An arginine on a loop, flanked by an aspartate and a tyrosine, marked one edge of the binding site on a DUF1858 domain-containing protein from Eubacteriales. Beside it lay a helical surface rich in methionine and leucine. A series of antibody Fv variants was ranked against this site, each compared with the current lead. Every structure and every effect on binding was computed, and none was measured.

Target sequence: MDLQNNEITIGALISNGAAKALLKKEFPEVANPLMLQMAKKMTLASVLNLARDRYPQEKIQRVLLELQAL

Starting Fv: VH: QVQLVQSGAEVKKPGASVKVSCKAFGYTFLYNDIHWVRQAPGQGLEWVGWIIPKSGNTRYAQKFQGRVTMTRDTSISTAYMELSRLRSDDTAVYYCARPLSFLLIILDSWGQGTMVTVSS VL: DIQMTQSPSSVSASVGDRVTIACQASQYIDDDLNWYQQRPGKAPQLLISAASSLYSGVPSRFSGSGSGTDFTLTINSLQPEDFATYYCQQGKGMTATFGGGTKLEIK

Computed backbone of the complex, before any changes:
């Protein structure tokens, strides 16, 4: 899917069922409905900036490639 | 069940340092931030800072810059807060807390608190 | 830093009363405002996130409202267990700030 150069919002991203399922599998935060509700207006770029210090870079990179292939 | 268990009460003299521990249970320590919040007797809550266990990166409230050091030992799922050059107005209960996620500071899990008393 | 001004600092009320507590941010924080309850001798507990979202297990007599800079916590029909101190907290950005607290006492 088109990530809009990582400017896609989390809300738009998870409206794709396959993308939501992938993110739920890879990141425990996505399983939390309150976190999703609060995060929907955030851009993917903003979330990636916060995630770099918390997750392995290779995991982040792999998930980005899988999202783009949807 | 998420649980944060803190070290016991401390009594210190002015000029000393104190190190409070916070052991995490029931979740993946490495991927979840730890915040520290203090409360002087009869006073309100005051945010001290956070640590990211994976990177060891920290952020401190400006009031505590230069006196607070937050660390962790990922092998035992434990975070630490050390406060140096103690003064009587550092007497407080010190809480550790975990945010709901790293995206927003919504503190949904709290330790039981550690009383630190600074008296001459 | 964003400063949080909470009012009143204390309120006396009776069981069954309705109580409203105010919180004001020094700058626009959208709805990134949380409420905590602290009973005497206990750690704070999350009540409300995102100005109005009740946390799991919180009784429906609690409600929150507001956005931007002005927020309220309302307790309808006070119960004995509600006599505690209440704190607002903003979490916008990478830092947090608490309000000064409101102590709710039995009349």
């Amino acid at each position: 899917m088109d990530l809009q150069n990582n400017e896609i919002t989390i809300g738009a991203l998870i409206s794709n069922g396959a993308a939501k399922a992938l993110l739920k599998k890879e990141f425990p935060e996505v399983a939390n409905p309150l976190m999703l509700q609060m995060a929907k207006k955030m851009t993917l770029a903003s979330v990636l900036n916060l995630a770099r210090d918390r997750y392995p870079q290779e995991k982040i990179q792999r998930v980005l490639l899988e999202l783009q292939a949807l | 069940q998420v649980q944060l268990v803190q070290s016991g009460a401390e009594v210190k003299k002015p000029g000393a340092s104190v190190k409070v521990s916070c052991k995490a249970f029931g979740y993946t320590f490495l991927y979840n931030d730890i915040h520290w919040v203090r409360q002087a007797p009869g006073q309100g809550l005051e945010w001290v800072g956070w640590i990211i266990p994976k990177s060891g990166n920290t952020r401190y409230a400006q009031k505590f810059q230069g006196r607070v050091t937050m660390t962790r030992d990922t092998s035992i799922s434990t975070a630490y807060m050390e406060l140096s050059r103690l003064r009587s107005d550092d007497t407080a209960v010190y809480y550790c807390a975990r945010p709901l996620s790293f995206l927003l500071i919504i503190l949904d899990s709290w330790g039981q608190g550690t009383m630190v008393t600074v008296s001459s | 830093d964003i400063q949080m001004t909470q009012s009143p600092s204390s309120v006396s009320a009776s069981v069954g009363d309705r109580v409203t507590i105010a919180c004001q941010a020094s700058q626009y924080i959208d709805d990134d405002l949380n409420w905590y309850q602290q009973r005497p001798g206990k750690a704070p507990q999350l009540l409300i996130s995102a100005a109005s979202s009740l946390y799991s297990g919180v009784p429906s007599r609690f409600s929150g409202s507001g956005s931007g800079t002005d927020f309220t916590l309302t307790i309808n029909s006070l119960q004995p267990e509600d006599f505690a101190t209440y704190y607002c907290q903003q979490g916008k950005g990478m830092t947090a700030t608490f309000g000064g607290g409101t102590k709710l006492e039995i009349k």

The prefixes H: and L: mark the antibody's heavy and light chains, and residues without a prefix belong to the target. Numbering runs sequentially along each chain and follows no antibody scheme.

In the starting model, the first two heavy-chain loops, CDR-H1 and CDR-H2, gathered around D53, R54 and Y55. CDR-H3 covered the nonpolar surface, while the light chain contributed a contact with M38.

## Candidate 1: H:F102L

H:F102L replaced a CDR-H3 phenylalanine that rested against L50, A51 and R54. The predicted effect was strongly negative. The variant could not be placed reliably on the target, so its contacts were unknown. Leucine is also hydrophobic, which suggested that the size or flat face of the ring mattered here.

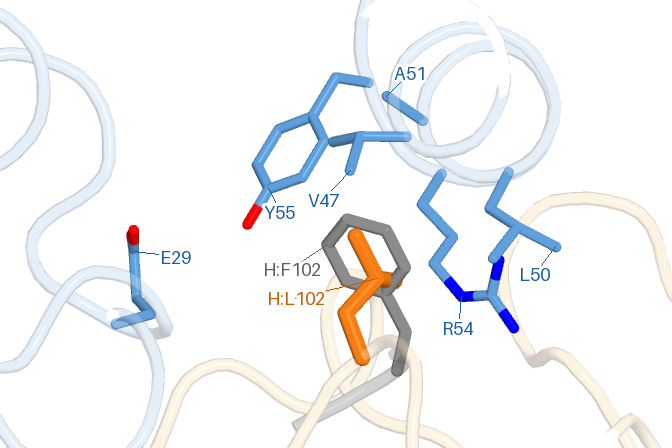
H:F102L is shown near L50, A51, R54 and Y55, with the old side chain in gray, the new one in orange and target residues in blue. Here and below, any dashes link polar atoms that lie close in one sampled model; the discussion ignores those that don't recur across predictions.

## Candidate 2: H:S101V and L:A50V

Two small residues became valine: H:S101V altered a CDR-H3 serine touching M35, and L:A50V a CDR-L2 alanine touching M38. Together they had a negative predicted effect, and the starting design remained the lead. No dependable binding geometry emerged. Branched side chains may have crowded the methionines, although neither change was tested alone.

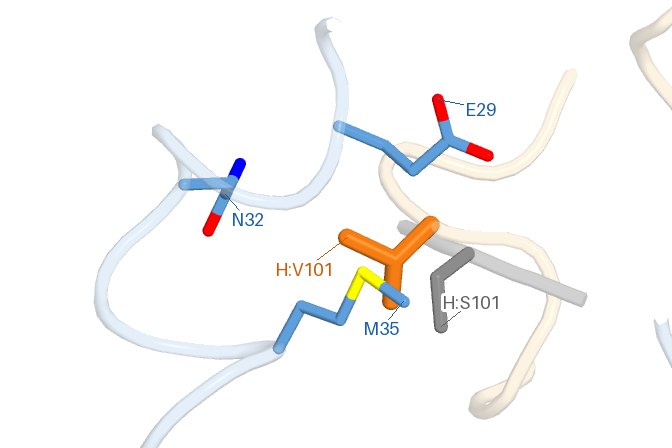
H:S101V is shown with target residues E29, N32 and M35.

## Candidate 3: H:N32H

In CDR-H1, H:N32H replaced an asparagine that had no consistent contact with the target. The predicted effect was positive, and this candidate became the current lead. The histidine only grazed E29, while H:L104, over in CDR-H3, gained a contact with M35. So light a touch hardly explained the gain, and the ring may instead have helped position the neighboring loop.

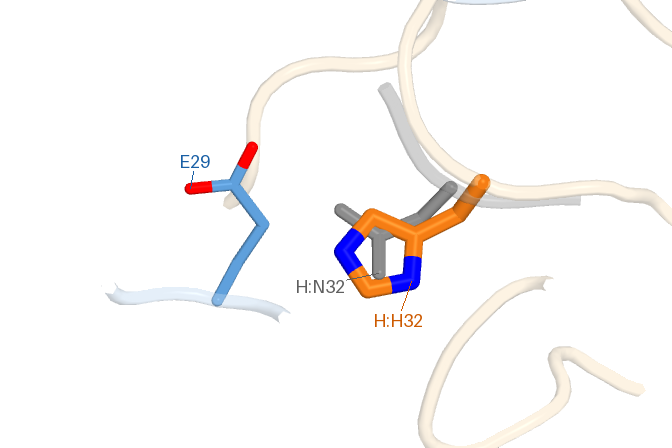
H:N32H is shown beside target residue E29.

## Candidate 4: H:S101T

H:S101T added a methyl group to the serine, which in the current lead lay against V30 and M35. Its predicted effect was negative, so serine stayed. Threonine kept only the M35 contact. Elsewhere, H:K54 lost touch with R54, H:S55 with D53, and H:L103 with M35. Because threonine retains a hydroxyl, the extra branch was the likely cause, perhaps by shifting the fit of the surrounding loops.

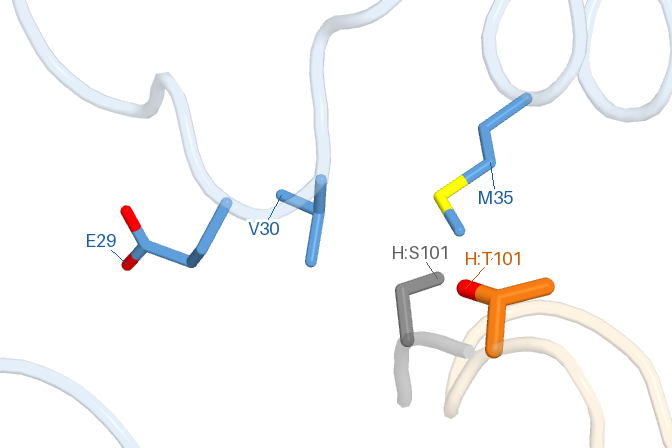
H:S101T is shown with E29, V30 and M35.

## Candidate 5: H:D33E and L:M94L

H:D33E lengthened the CDR-H1 aspartate that formed a salt bridge with R54, and L:M94L replaced a CDR-L3 methionine lying against L50. The pair had a strongly negative predicted effect and was dropped. The modelled complex was too uncertain to assign contacts. Glutamate may have carried its charge past the best position for the bridge, or branched leucine may have fitted less well than flexible methionine.

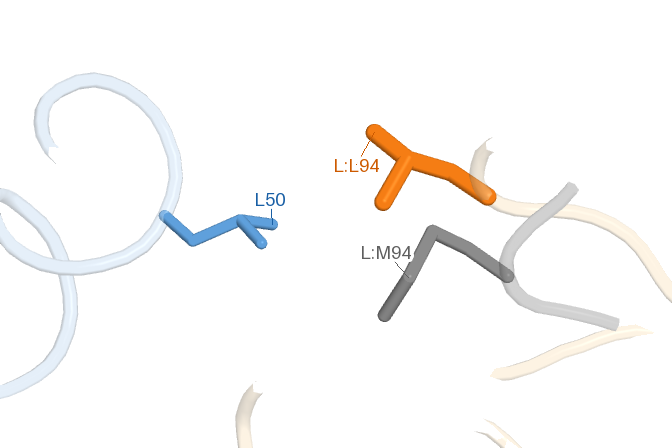
L:M94L is shown beside target residue L50.

## Candidate 6: H:K54R

The CDR-H2 lysine altered by H:K54R had leaned on the target's D53 and R54. Here the predicted effect was positive, and the change was carried forward. H:R54 made a hydrogen bond to the backbone of the target's R54 and lay against that residue, Y55 and P56. With the charge unchanged, the benefit probably came from arginine's broad guanidinium group, which offers both hydrogen-bond donors and a flat packing surface.

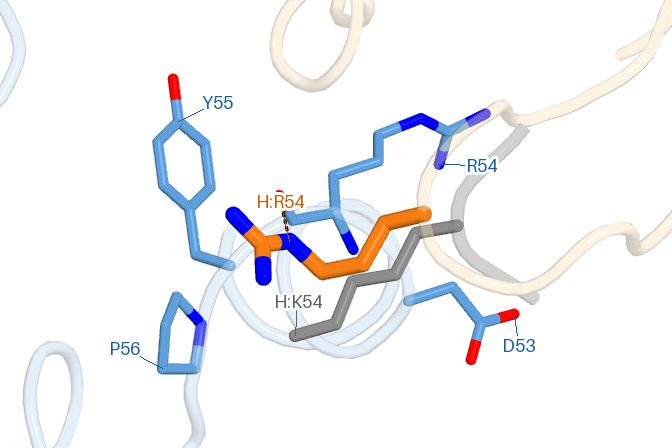
H:K54R is shown along the target loop of D53, R54, Y55 and P56.

## Candidate 7: H:S101R

H:S101R put a long, charged side chain in place of the serine next to V30 and M35. The predicted effect was negative by a wide margin, leaving the lead as it was. No trustworthy arrangement of the complex was obtained. Taken with the threonine and valine candidates, this suggested a tight space at H:101, where burying a charge could have added to the cost of bulk.

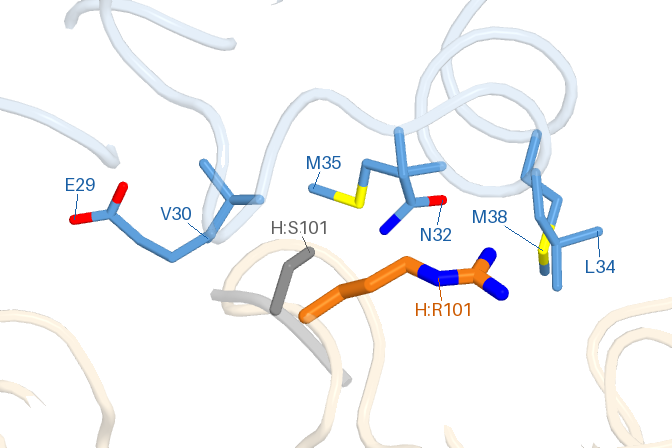
H:S101R is shown among E29, V30, L34, M35 and M38.

## Candidate 8: H:L104F and L:K92G

H:L104F enlarged a CDR-H3 leucine that touched M35 and M38, while L:K92G removed a CDR-L3 lysine with no lasting target contact. Their joint predicted effect was positive, and both entered the lead. Phenylalanine retained the methionine contacts and also reached A39, whereas the glycine made no regular contact. Aromatic rings pack well against methionine, making H:L104F the more plausible contributor, though the pairing left that unproven.

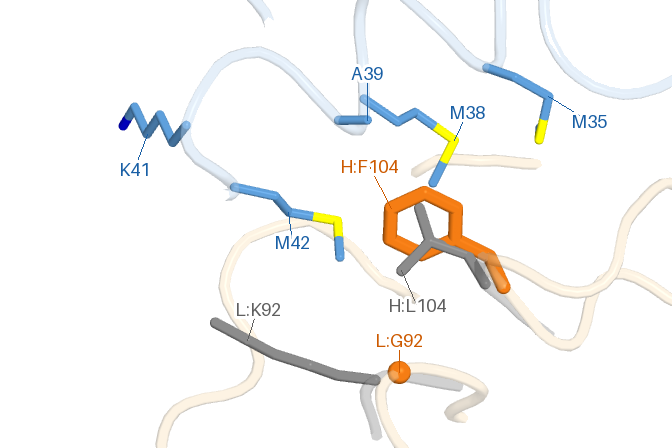
The candidate carrying H:L104F and L:K92G is shown with M35, M38, A39 and M42.

## Candidate 9: H:L30Y

At the rim of the site, H:L30Y replaced a CDR-H1 leucine that only brushed R54. The predicted effect was essentially neutral, and the lead kept leucine. Tyrosine made the same marginal contact, so its ring apparently found little to engage. H:R54 lost its hydrogen bond to the target backbone and H:L103 lost contact with V30, but the ranking did not reflect these losses.

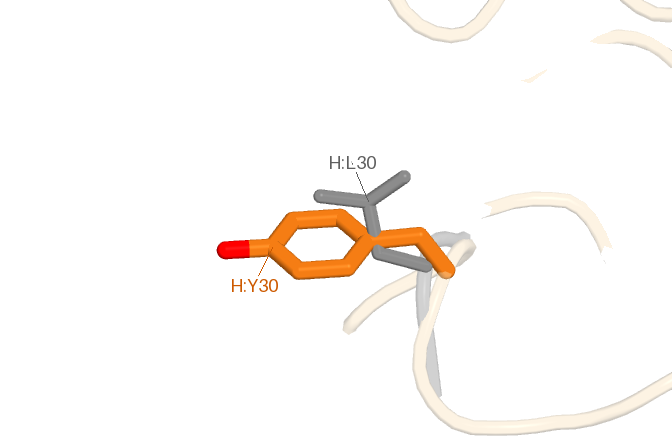
H:L30Y is shown with no target residue near enough to be drawn.

## Candidate 10: H:L100A and L:D32N

H:L100A trimmed a CDR-H3 leucine resting on M35, and L:D32N removed the charge of a CDR-L1 aspartate that skimmed M38. With a roughly neutral predicted effect, neither was adopted. Alanine gave up M35 and just reached E29, the asparagine still skimmed M38, and L:S53 gained a contact with L34. Either the original side chains contributed little, or losses and gains offset each other.

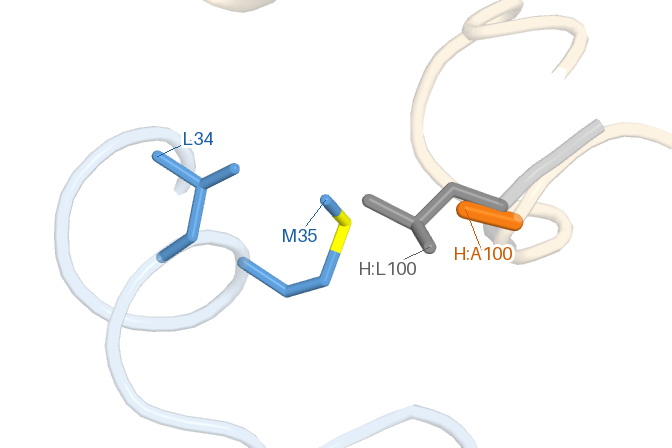
H:L100A is shown near L34 and M35.

## Candidate 11: H:L100R and H:F102E

Two charges entered CDR-H3. H:L100R replaced the leucine on M35, and H:F102E replaced the ring that now touched V30, L50, A51, R54 and Y55. A large negative predicted effect ruled the pair out. The variant had no reliable placement on the target. Putting a carboxylate into the ring's largely nonpolar surroundings was a likely cause, given the result for H:F102L, but the arginine may also have contributed.

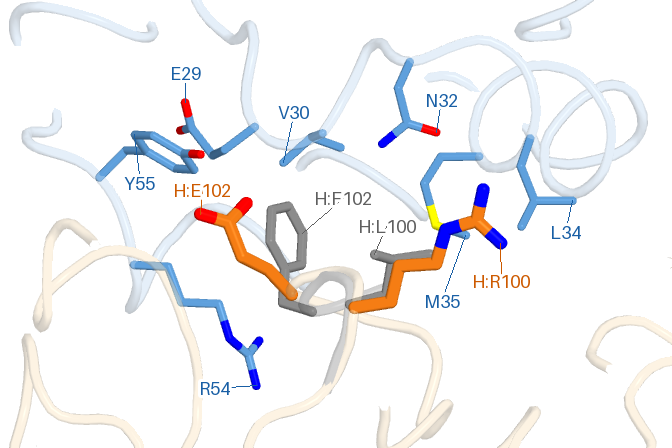
H:F102E and H:L100R are shown laid onto the earlier design's pose, near V30, L34, M35, R54 and Y55.

## Candidate 12: H:L103Y

H:L103Y exchanged a CDR-H3 leucine in contact with V30 and V47 for tyrosine. The predicted effect was negative, and leucine was retained. Tyrosine formed a hydrogen bond to the V30 backbone and lay against M35, A39 and M42, but left V47. Meanwhile H:F102 gained V47 and H:F104 gained M42. These added contacts did not explain the decline, though the larger, more polar side chain may have suited the space by the valines less well.

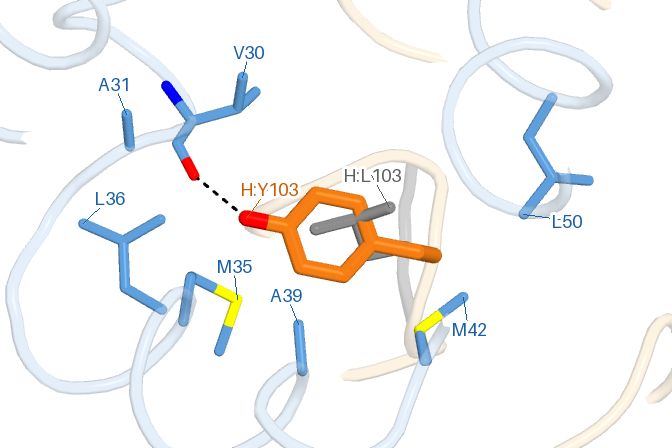
H:L103Y is shown with V30, M35, A39 and M42.

## Candidate 13: H:R54K

H:R54K restored lysine where arginine had bonded to the backbone of the target's R54 and touched that residue, Y55 and P56. The reversal had a negative predicted effect, so arginine stayed. Lysine contacted D53, R54 and Y55 and made its own hydrogen bond, to the Y55 backbone, but missed P56. Arginine's advantage therefore seemed to lie in its shape and reach as well as any hydrogen bond.

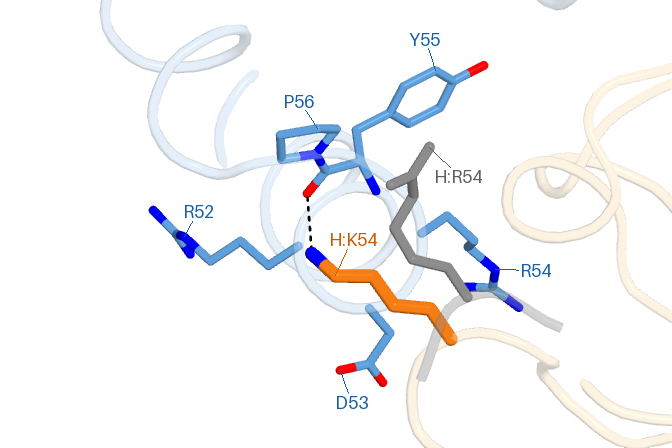
H:R54K is shown beside the target's D53, R54, Y55 and P56.

## Candidate 14: H:D33Q

H:D33Q substituted an uncharged amide for the aspartate paired with the target's R54. The predicted effect was strongly negative, and the lead was unchanged. Glutamine still touched R54, but the salt bridge was gone. H:F102 also gained V47, and H:L103 lost V30. Loss of the charge pair was the likeliest reason. Length may have mattered too, since the candidate containing glutamate had also fared badly, albeit with a second change.

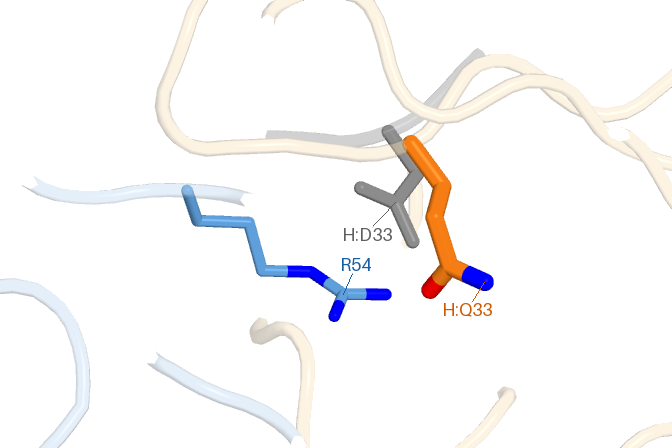
H:D33Q is shown with the target's R54.

## Candidate 15: H:N57G and L:G92K

H:N57G removed a CDR-H2 asparagine that hydrogen-bonded to D53, and L:G92K returned lysine to a position with no stable target contact. For the pair, the predicted effect was positive, making this the current lead. Neither new residue engaged the target consistently, so the contacts offered no explanation. Glycine may have relaxed CDR-H2, or the lysine may have acted indirectly.

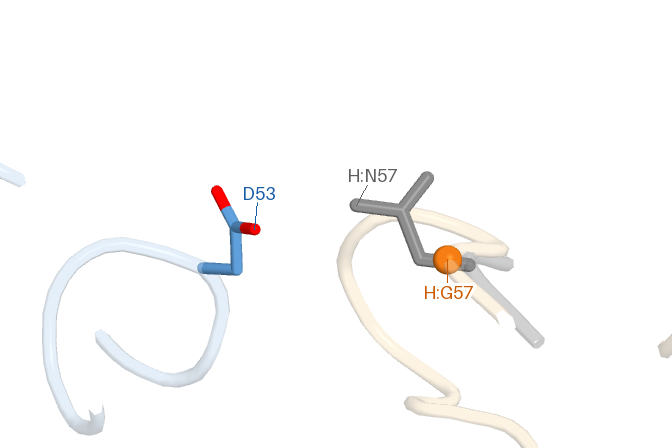
H:N57G is shown near D53.

## Candidate 16: H:F104H

H:F104H placed histidine where phenylalanine had covered M35, M38 and A39. The predicted effect was negative, and phenylalanine was kept. Histidine touched both methionines and formed a hydrogen bond to the M38 backbone, but lost A39. That bond probably did not repay the cost of setting a smaller, more polar ring on a hydrophobic surface.

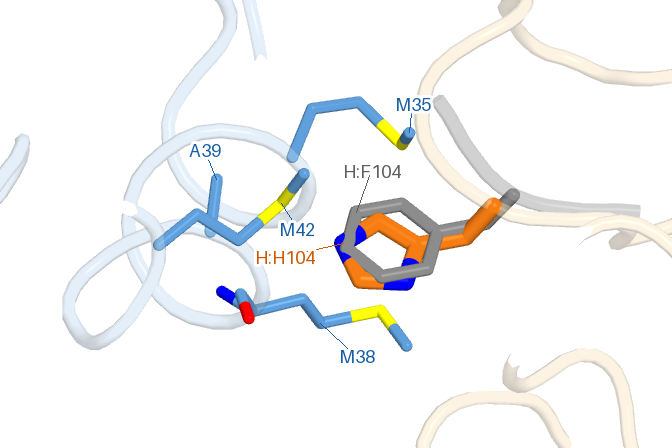
H:F104H is shown with M35, M38, A39 and M42.

## The resulting design

Candidate 15 was the best overall, ranking far above the start with a confidently predicted interface. It carried H:N32H, H:K54R, H:N57G and H:L104F, and its light chain had returned to the starting sequence.

Final Fv: VH: QVQLVQSGAEVKKPGASVKVSCKAFGYTFLYHDIHWVRQAPGQGLEWVGWIIPRSGGTRYAQKFQGRVTMTRDTSISTAYMELSRLRSDDTAVYYCARPLSFLFIILDSWGQGTMVTVSS VL: DIQMTQSPSSVSASVGDRVTIACQASQYIDDDLNWYQQRPGKAPQLLISAASSLYSGVPSRFSGSGSGTDFTLTINSLQPEDFATYYCQQGKGMTATFGGGTKLEIK

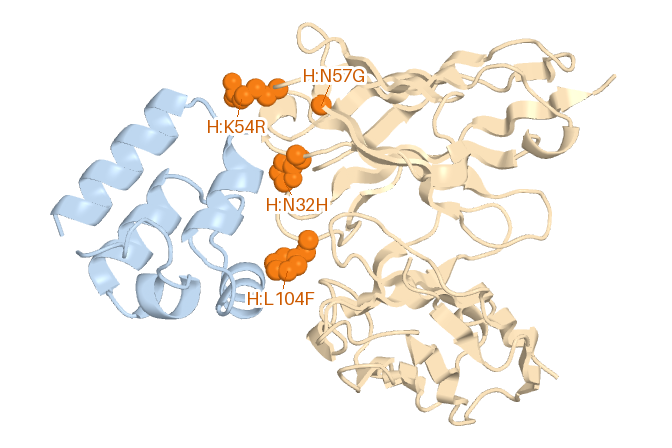
The whole final complex is shown with the target in pale blue, the binder in pale orange and the side chains that differ from the start as orange spheres.

## What the predictions favored

At the target's loop from D53 to P56, the predictions favored aspartate at H:33 to pair with R54, and arginine over lysine at H:54 to lie along the backbone. H:Y31, H:I52 and H:S55 also contacted this loop but were never varied.

On the nonpolar surface, they favored phenylalanine at H:102 against V30, L50 and A51, leucine at H:103 by V30 and V47, and phenylalanine at H:104 over M35, M38 and A39. A small serine was preferred at H:101, while H:I106 and L:A50 completed the cover of M38. At the periphery, histidine was favored at H:32, and glycine at H:57 was supported only as part of a pair. Tyrosine at H:30 and, in another pair, alanine at H:100 appeared tolerable.

The changes to avoid, by these predictions, were removing the charge at H:33, adding bulk at H:101, giving up the ring at H:102, and putting more polar rings at H:103 or H:104. At those last two positions, a well-fitting hydrophobic side chain ranked higher than one that added a hydrogen bond.